User: The target is an HTH cro/C1-type domain-containing protein from Enterococcus.

Target sequence: MLVINLNRLKAERIANDMSEADLAEKLGISASIIYKYENGSRRISVDTFCKIADVLGFDESNINIFFTTKRD

Starting minibinder: SPEEEEEKEEEKIEKMMRFFFRVLLKIVETVNRELPNFSDEQKEKVQDTIGDKAQELISAYYAANEEPDVDKLEEEIDELIDREVKKAKAENQ

Predicted complex (target, then binder):
């Protein structure tokens, strides 16, 4: 089953020289929410995931790194 | 060869991931267009419901088919999205 790779999400934020606060500002949310997304305590909604991918410069052609497969 | 089978499987999984992202984008676009008066919380619930169902459908389809028919699957995804949007409209009345 396809799941979001949270470690990759964090790694790509850092690779873009963005703090949690920097990403939060671009999304219009608090930095504490980014922290919760990255540690898995808060589910990332479909809309938010699409916005994060866009902010980090990802589209269909390179989005694969944000997914992983997991057996149910 | 085992290496060729592994490469084919990796390419198939990558195509599935790209297709799934395209579906997520379509879900967001469709919910915004069809449910413009829903609150952010309401839209999020609809989007996440559709996203979960689409994830299961796509994963199962790719697992069951050596050569997935993406056009056919996209039609099934469109029908899924339409059903869930209509259901959400009816429940909001």
């Amino acid at each position: 089953m396809l799941v979001i790779n949270l470690n990759r999400l964090k790694a790509e934020r850092i690779a873009n020289d963005m703090s949690e606060a920097d990403l939060a500002e671009k999304l219009g949310i608090s930095a504490s929410i980014i922290y919760k997304y990255e540690n898995g305590s808060r589910r990332i909604s479909v809309d938010t995931f699409c916005k994060i991918a866009d902010v980090l410069g990802f589209d269909e052609s390179n989005i694969n790194i944000f997914f992983t497969t997991k057996r149910d | 060869s085992p290496e060729e089978e592994e490469e084919k499987e990796e390419e198939k999984i990558e195509k599935m991931m790209r297709f799934f992202f395209r579906v997520l984008l379509k879900i967001v676009e469709t919910v915004n267009r069809e449910l413009p008066n829903f609150s952010d919380e309401q839209k999020e619930k609809v989007q996440d419901t559709i996203g979960d169902k689409a994830q299961e459908l796509i994963s199962a389809y790719y697992a069951a088919n050596e050569e997935p028919d993406v056009d056919k699957l996209e039609e099934e995804i469109d029908e899924l999205i339409d059903r869930e949007v209509k259901k959400a409209k009816a429940e909001n009345q």

Model: All structures and effects on binding described here are computed, not measured.

User: The binder's Glu14, in its first helix, rests against the target's Asn64. What does E14Q do?

Model: The calculation is indifferent to it, so the starting design remains the current lead. Gln14 keeps the contact and adds a hydrogen bond to Asn64, while the binder's Gln55 loses its packing against target Leu2. These small changes may offset each other.

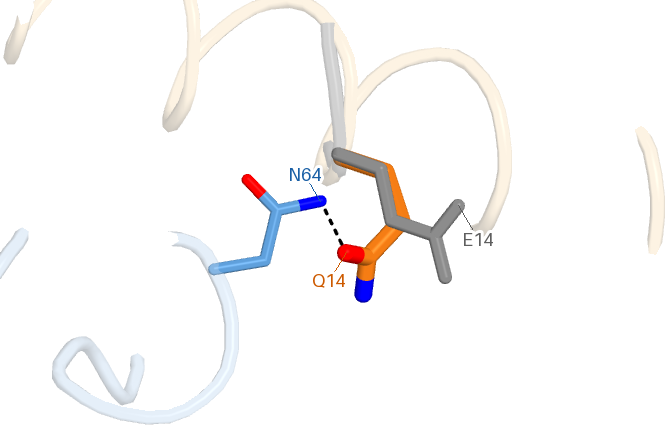
E14Q beside the target's Asn64, with the old side chain in gray, the new one in orange and the target in blue. In every panel, a dashed line is a polar contact in that particular model; the text goes by what most predictions agree on, which may be fewer bonds.

User: Binder Leu24 sits against the target's Val46 and Phe49. How does L24Y fare?

Model: It is computed to be unfavorable, and leucine stays. Tyr24 touches the same residues and also reaches target Cys50. Its larger ring and polar hydroxyl may fit this hydrophobic spot less well, despite the added contact.

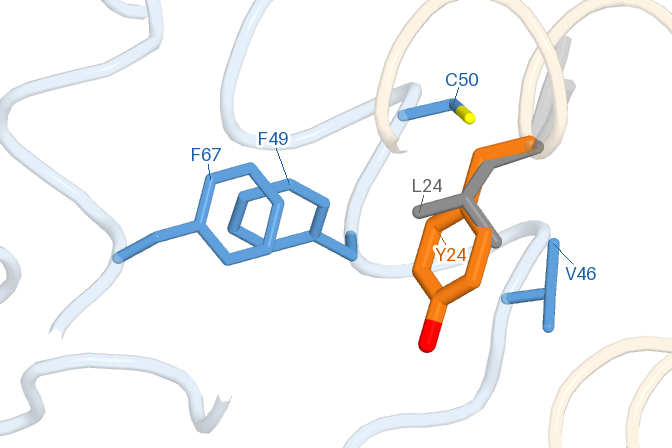
L24Y with the target's Val46, Phe49, Cys50 and Phe67.

User: What about M17Y? The binder's methionine lies among target Leu2, Asn64, Phe67 and Thr68.

Model: This mutant comes out about level with the current lead and is not kept. Tyr17 retains those neighbors and reaches target Thr69, hydrogen bonding to its backbone. Elsewhere, binder Ser59 gains a hydrogen bond to the backbone of target Leu2, and binder Phe21 loses touch with target Cys50. There seems to be room for a ring, but no reward.

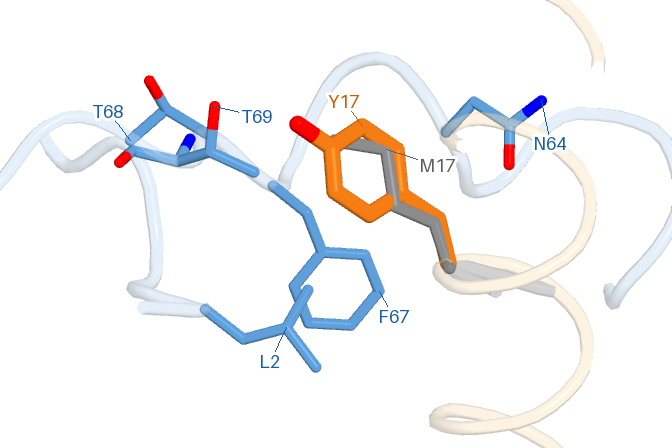
M17Y among the target's Leu2, Asn64, Phe67, Thr68 and Thr69.

User: Binder Arg18 leans on the target's Glu60. What happens with R18L?

Model: It is strongly disfavored by the calculation and is dropped. Leu18 touches target Asn64 instead of Glu60. The binder also loses the salt bridge from its Arg22 to target Glu60, and its Phe21 and Val28 part from target Cys50 and Val46, respectively. A shorter, branched side chain may unsettle the way the whole helix sits.

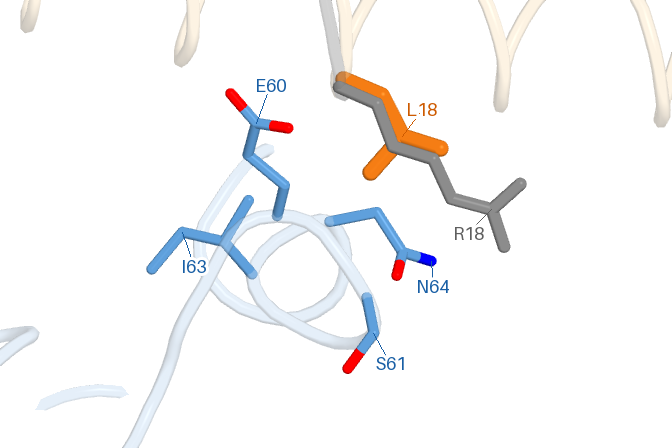
R18L near the target's Glu60, Ser61, Ile63 and Asn64.

User: And F20Y, where the binder's phenylalanine meets target Leu2 and Phe67?

Model: The calculation favors it, and this mutant becomes the current lead. Tyr20 has the same partners, so the contacts do not explain the gain. One possibility is that the ring preserves the hydrophobic packing while the hydroxyl suits a partly exposed edge.

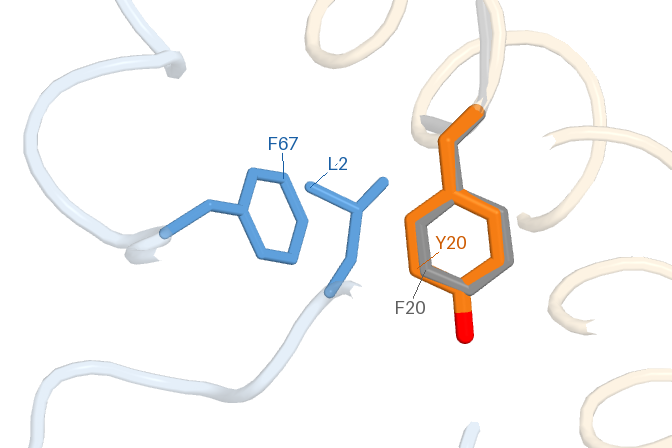
F20Y against the target's Leu2 and Phe67.

User: Binder Phe19 makes no lasting contact with the target. Does F19L matter?

Model: It is computed to be neutral, and Phe19 is retained. Leu19 finds no consistent partner on the target either, which is probably why exchanging one hydrophobic side chain for another changes little.

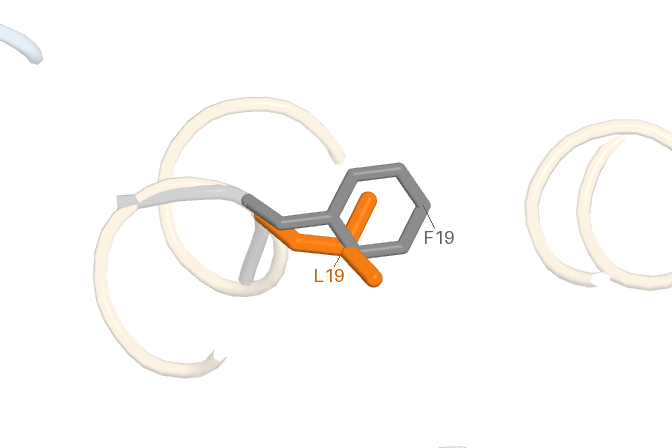
F19L, with no target residue near enough to be drawn.

User: Binder Phe21 is surrounded by target Phe49, Cys50, Ala53, Asp59, Glu60 and Ile63. What comes of F21Y?

Model: This substitution is computed to be favorable and joins F20Y in the current lead. Tyr21 keeps the same neighbors. The site mixes hydrophobic and acidic residues, so a ring with a polar tip plausibly suits it, although no new hydrogen bond appears to account for the gain.

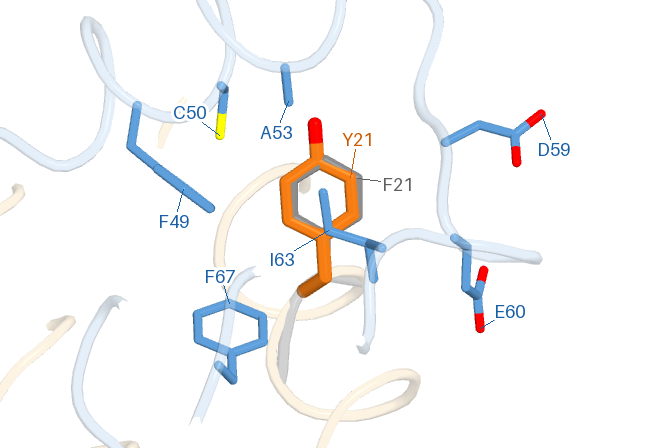
F21Y among the target's Phe49, Cys50, Ala53, Asp59, Glu60, Ile63 and Phe67.

User: In the current lead, Glu14 only grazes the target's Asn64. How does E14L compare?

Model: The calculation shows no real preference, so glutamate stays. Leu14 settles against Asn64, and binder Arg18 gains a hydrogen bond to the backbone of target Ser61. With glutamine and leucine both neutral, position 14 looks peripheral.

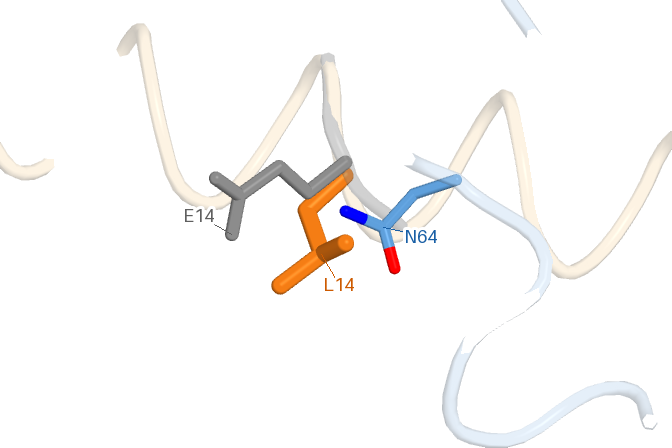
E14L beside the target's Asn64.

User: The binder's Met16 touches target Leu2. What is the effect of M16Q?

Model: Little changes in the calculation, and the substitution is not carried forward. Gln16 still meets Leu2, though binder Met17 loses target Thr68 and binder Asp48 loses a salt bridge to target Arg43. Glutamine's similar length may be enough to stand in for methionine here.

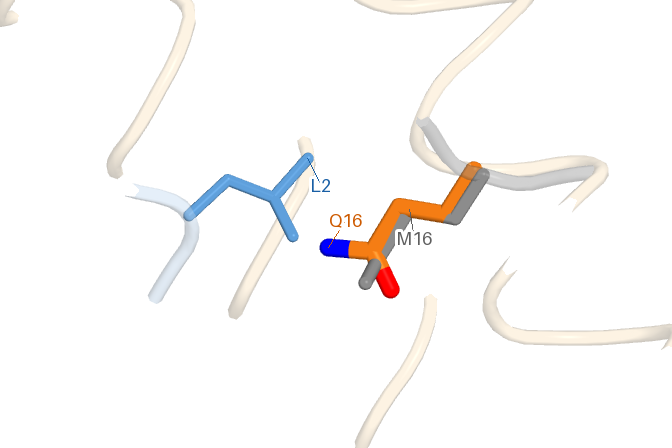
M16Q next to the target's Leu2.

User: Binder Tyr21 contacts target Phe49, Cys50, Ala53, Asp59, Glu60 and Ile63. What about Y21R?

Model: It is computed to be highly unfavorable, so Tyr21 remains. The prediction cannot place this mutant reliably on the target, leaving no new contacts to interpret. Arginine could in principle pair with the acidic residues, but it probably cannot replace the ring against the hydrophobic ones.

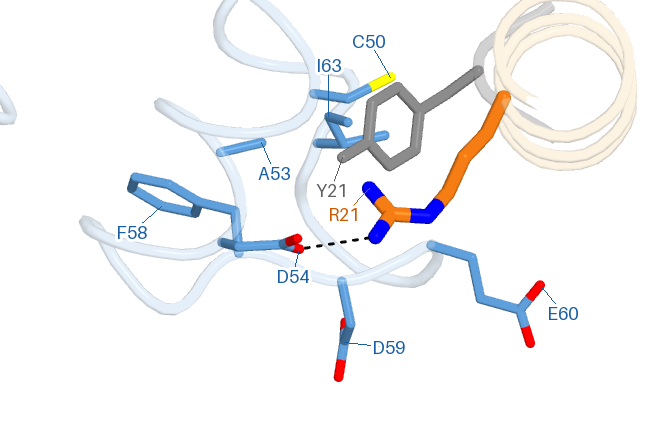
Y21R with the target's Cys50, Ala53, Asp54, Phe58, Asp59, Glu60 and Ile63.

User: How does M17F do, with binder Met17 still against target Leu2, Asn64, Phe67 and Thr68?

Model: It is computed to be about even with the current lead, which keeps methionine. Phe17 holds those contacts and adds target Thr69. Binder Ser59 gains a hydrogen bond to the backbone of target Leu2, while binder Gln55 stops packing against target Met1 and Leu2. As with tyrosine, the ring seems to trade some contacts for others.

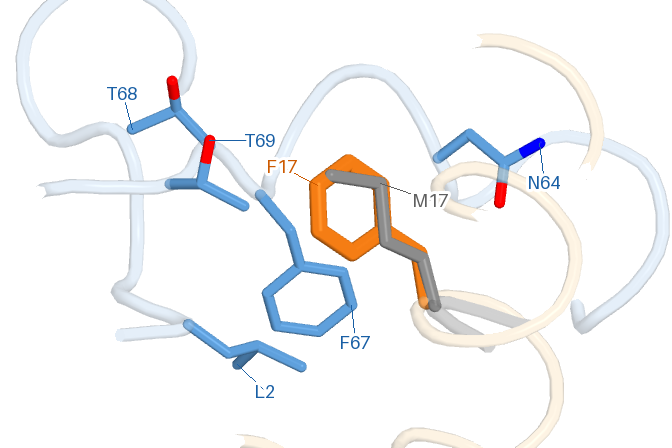
M17F among the target's Leu2, Asn64, Phe67, Thr68 and Thr69.

User: In the binder's second helix, Gln55 touches target Met1 and Leu2 and hydrogen bonds to the Leu2 backbone. What does Q55N do?

Model: It is favored by the calculation and enters the current lead alongside both tyrosines. Asn55 preserves the packing and the hydrogen bond, and binder Glu56 and Ser59 now touch target Met1. The shorter amide may let this helix sit closer to the start of the target chain.

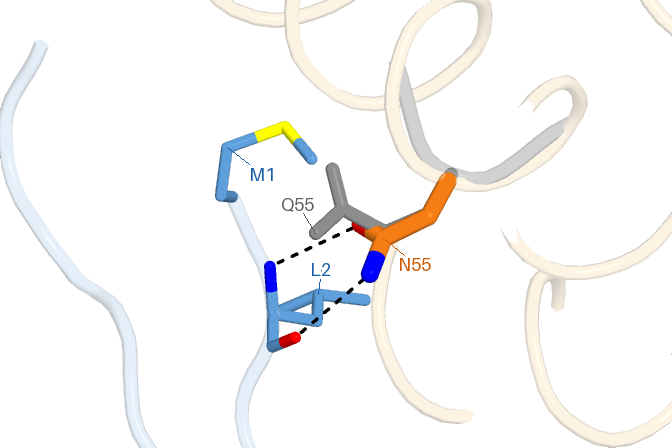
Q55N beside the target's Met1 and Leu2.

User: What happens with Y21V, replacing the binder's ring among target Phe49, Cys50, Ala53, Asp59, Glu60 and Ile63?

Model: The calculation disfavors it by a wide margin, and the current lead stands. Val21 touches only target Ile63 and Phe67. Binder Arg18 also loses target Ser61, and binder Arg22 loses its salt bridge to target Glu60. Valine is probably too small to span the site.

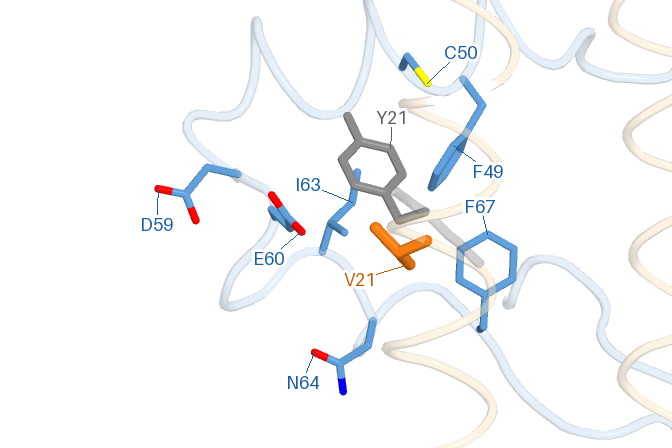
Y21V with the target's Phe49, Cys50, Asp59, Glu60, Ile63, Asn64 and Phe67.

User: Binder Arg18 now lies along target Glu60 and Ser61. How does R18M turn out?

Model: It is neutral in the calculation, and arginine is kept. Met18 gives up Ser61 but stays on Glu60, which leucine does not. This suggests that a long, flexible side chain matters more here than positive charge, although the leucine result comes from an earlier lead.

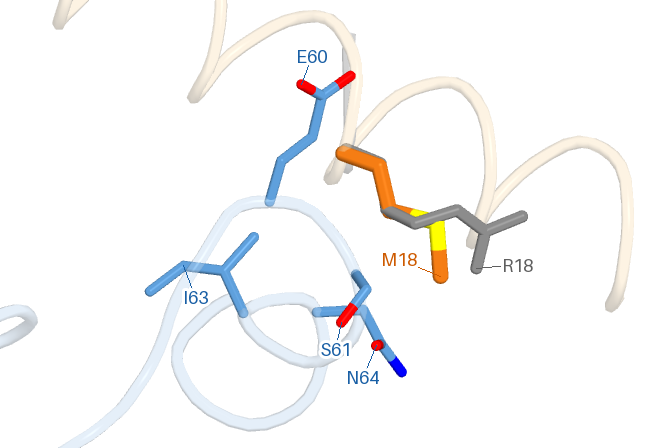
R18M near the target's Glu60, Ser61, Ile63 and Asn64.

User: And Y21I? The binder's tyrosine still has target Phe49, Cys50, Ala53, Asp59, Glu60 and Ile63 around it.

Model: This mutant is heavily disfavored by the calculation and is set aside. No dependable bound arrangement emerges, so its contacts are unknown. Taken with valine and arginine, it suggests that neither hydrophobicity nor length alone replaces an aromatic ring.

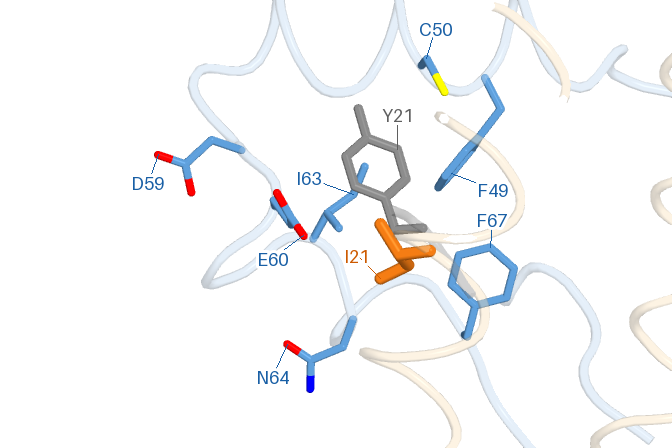
Y21I with the target's Phe49, Cys50, Asp59, Glu60, Ile63, Asn64 and Phe67.

User: Gly51, in the binder's second helix, just brushes target Val46. What does G51L bring?

Model: It is computed to be very unfavorable, so glycine stays. Leu51 presses on Val46, and binder Tyr21 and Leu24 pick up target Phe67. However, Tyr21 loses target Cys50 and Ala53, and binder Arg18 loses target Ser61. The added bulk probably acts as a wedge, shifting the ring from its seat.

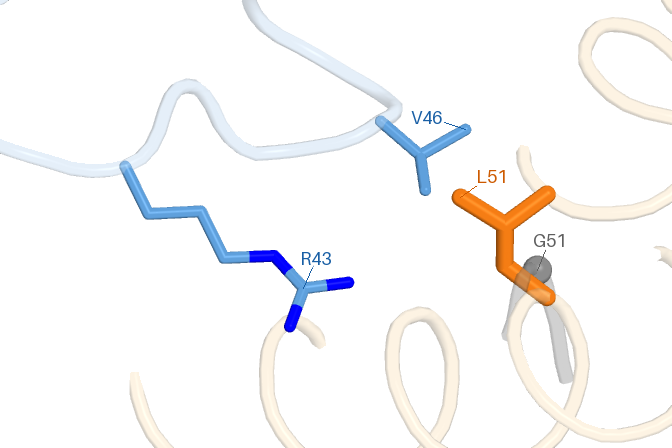
G51L beside the target's Arg43 and Val46.

User: What about M17L, given binder Met17's contacts with target Leu2, Asn64, Phe67 and Thr68?

Model: The calculation disfavors it, and methionine is retained. Leu17 keeps Leu2, Asn64 and Phe67 but misses Thr68, which methionine, phenylalanine and tyrosine can all reach. Shorter reach or branching may be responsible. The missing contact is unlikely to be the whole reason, since M16Q loses it too without a penalty.

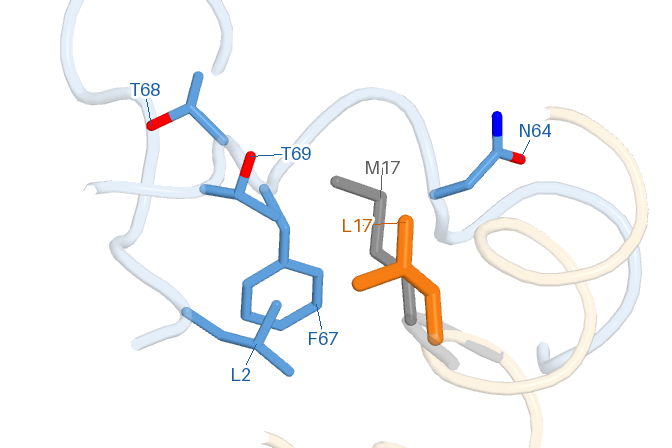
M17L among the target's Leu2, Asn64, Phe67, Thr68 and Thr69.

User: Which design is best overall?

Model: The one carrying F20Y, F21Y and Q55N. The calculation strongly favors it over the starting design, and its interface is predicted with confidence.

Final sequence: SPEEEEEKEEEKIEKMMRFYYRVLLKIVETVNRELPNFSDEQKEKVQDTIGDKANELISAYYAANEEPDVDKLEEEIDELIDREVKKAKAENQ

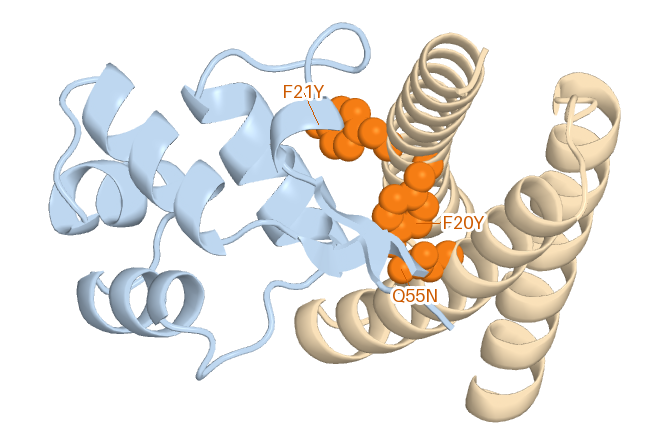
The whole final complex, with the target in pale blue, the binder in pale orange and the side chains changed by F20Y, F21Y and Q55N as orange spheres.

User: What does this target want from a binder?

Model: The predictions favor an aromatic ring at binder position 21, preferably tyrosine, in the site lined by the target's Phe49, Cys50, Ala53, Asp59, Glu60 and Ile63. They also prefer tyrosine at position 20, against target Leu2 and Phe67, and leucine over tyrosine at 24, against target Val46 and Phe49. Reach appears useful at binder positions 17 and 18: methionine or an aromatic ring serves at 17, and arginine or methionine at 18.

On the second helix, the predictions favor asparagine at 55, hydrogen bonded to the backbone of target Leu2, and glycine over leucine at 51. The modelled interface also includes salt bridges from binder Arg22 to target Glu60 and from binder Asp48 and Asp52 to target Arg43, though no substitution tests them directly.

Binder positions 14, 16 and 19 tolerate the changes tried, and extra contacts alone do not ensure better predicted binding. The choices to avoid, by these predictions, are valine, isoleucine or arginine at 21, tyrosine at 24, and leucine at 17, 18 or 51.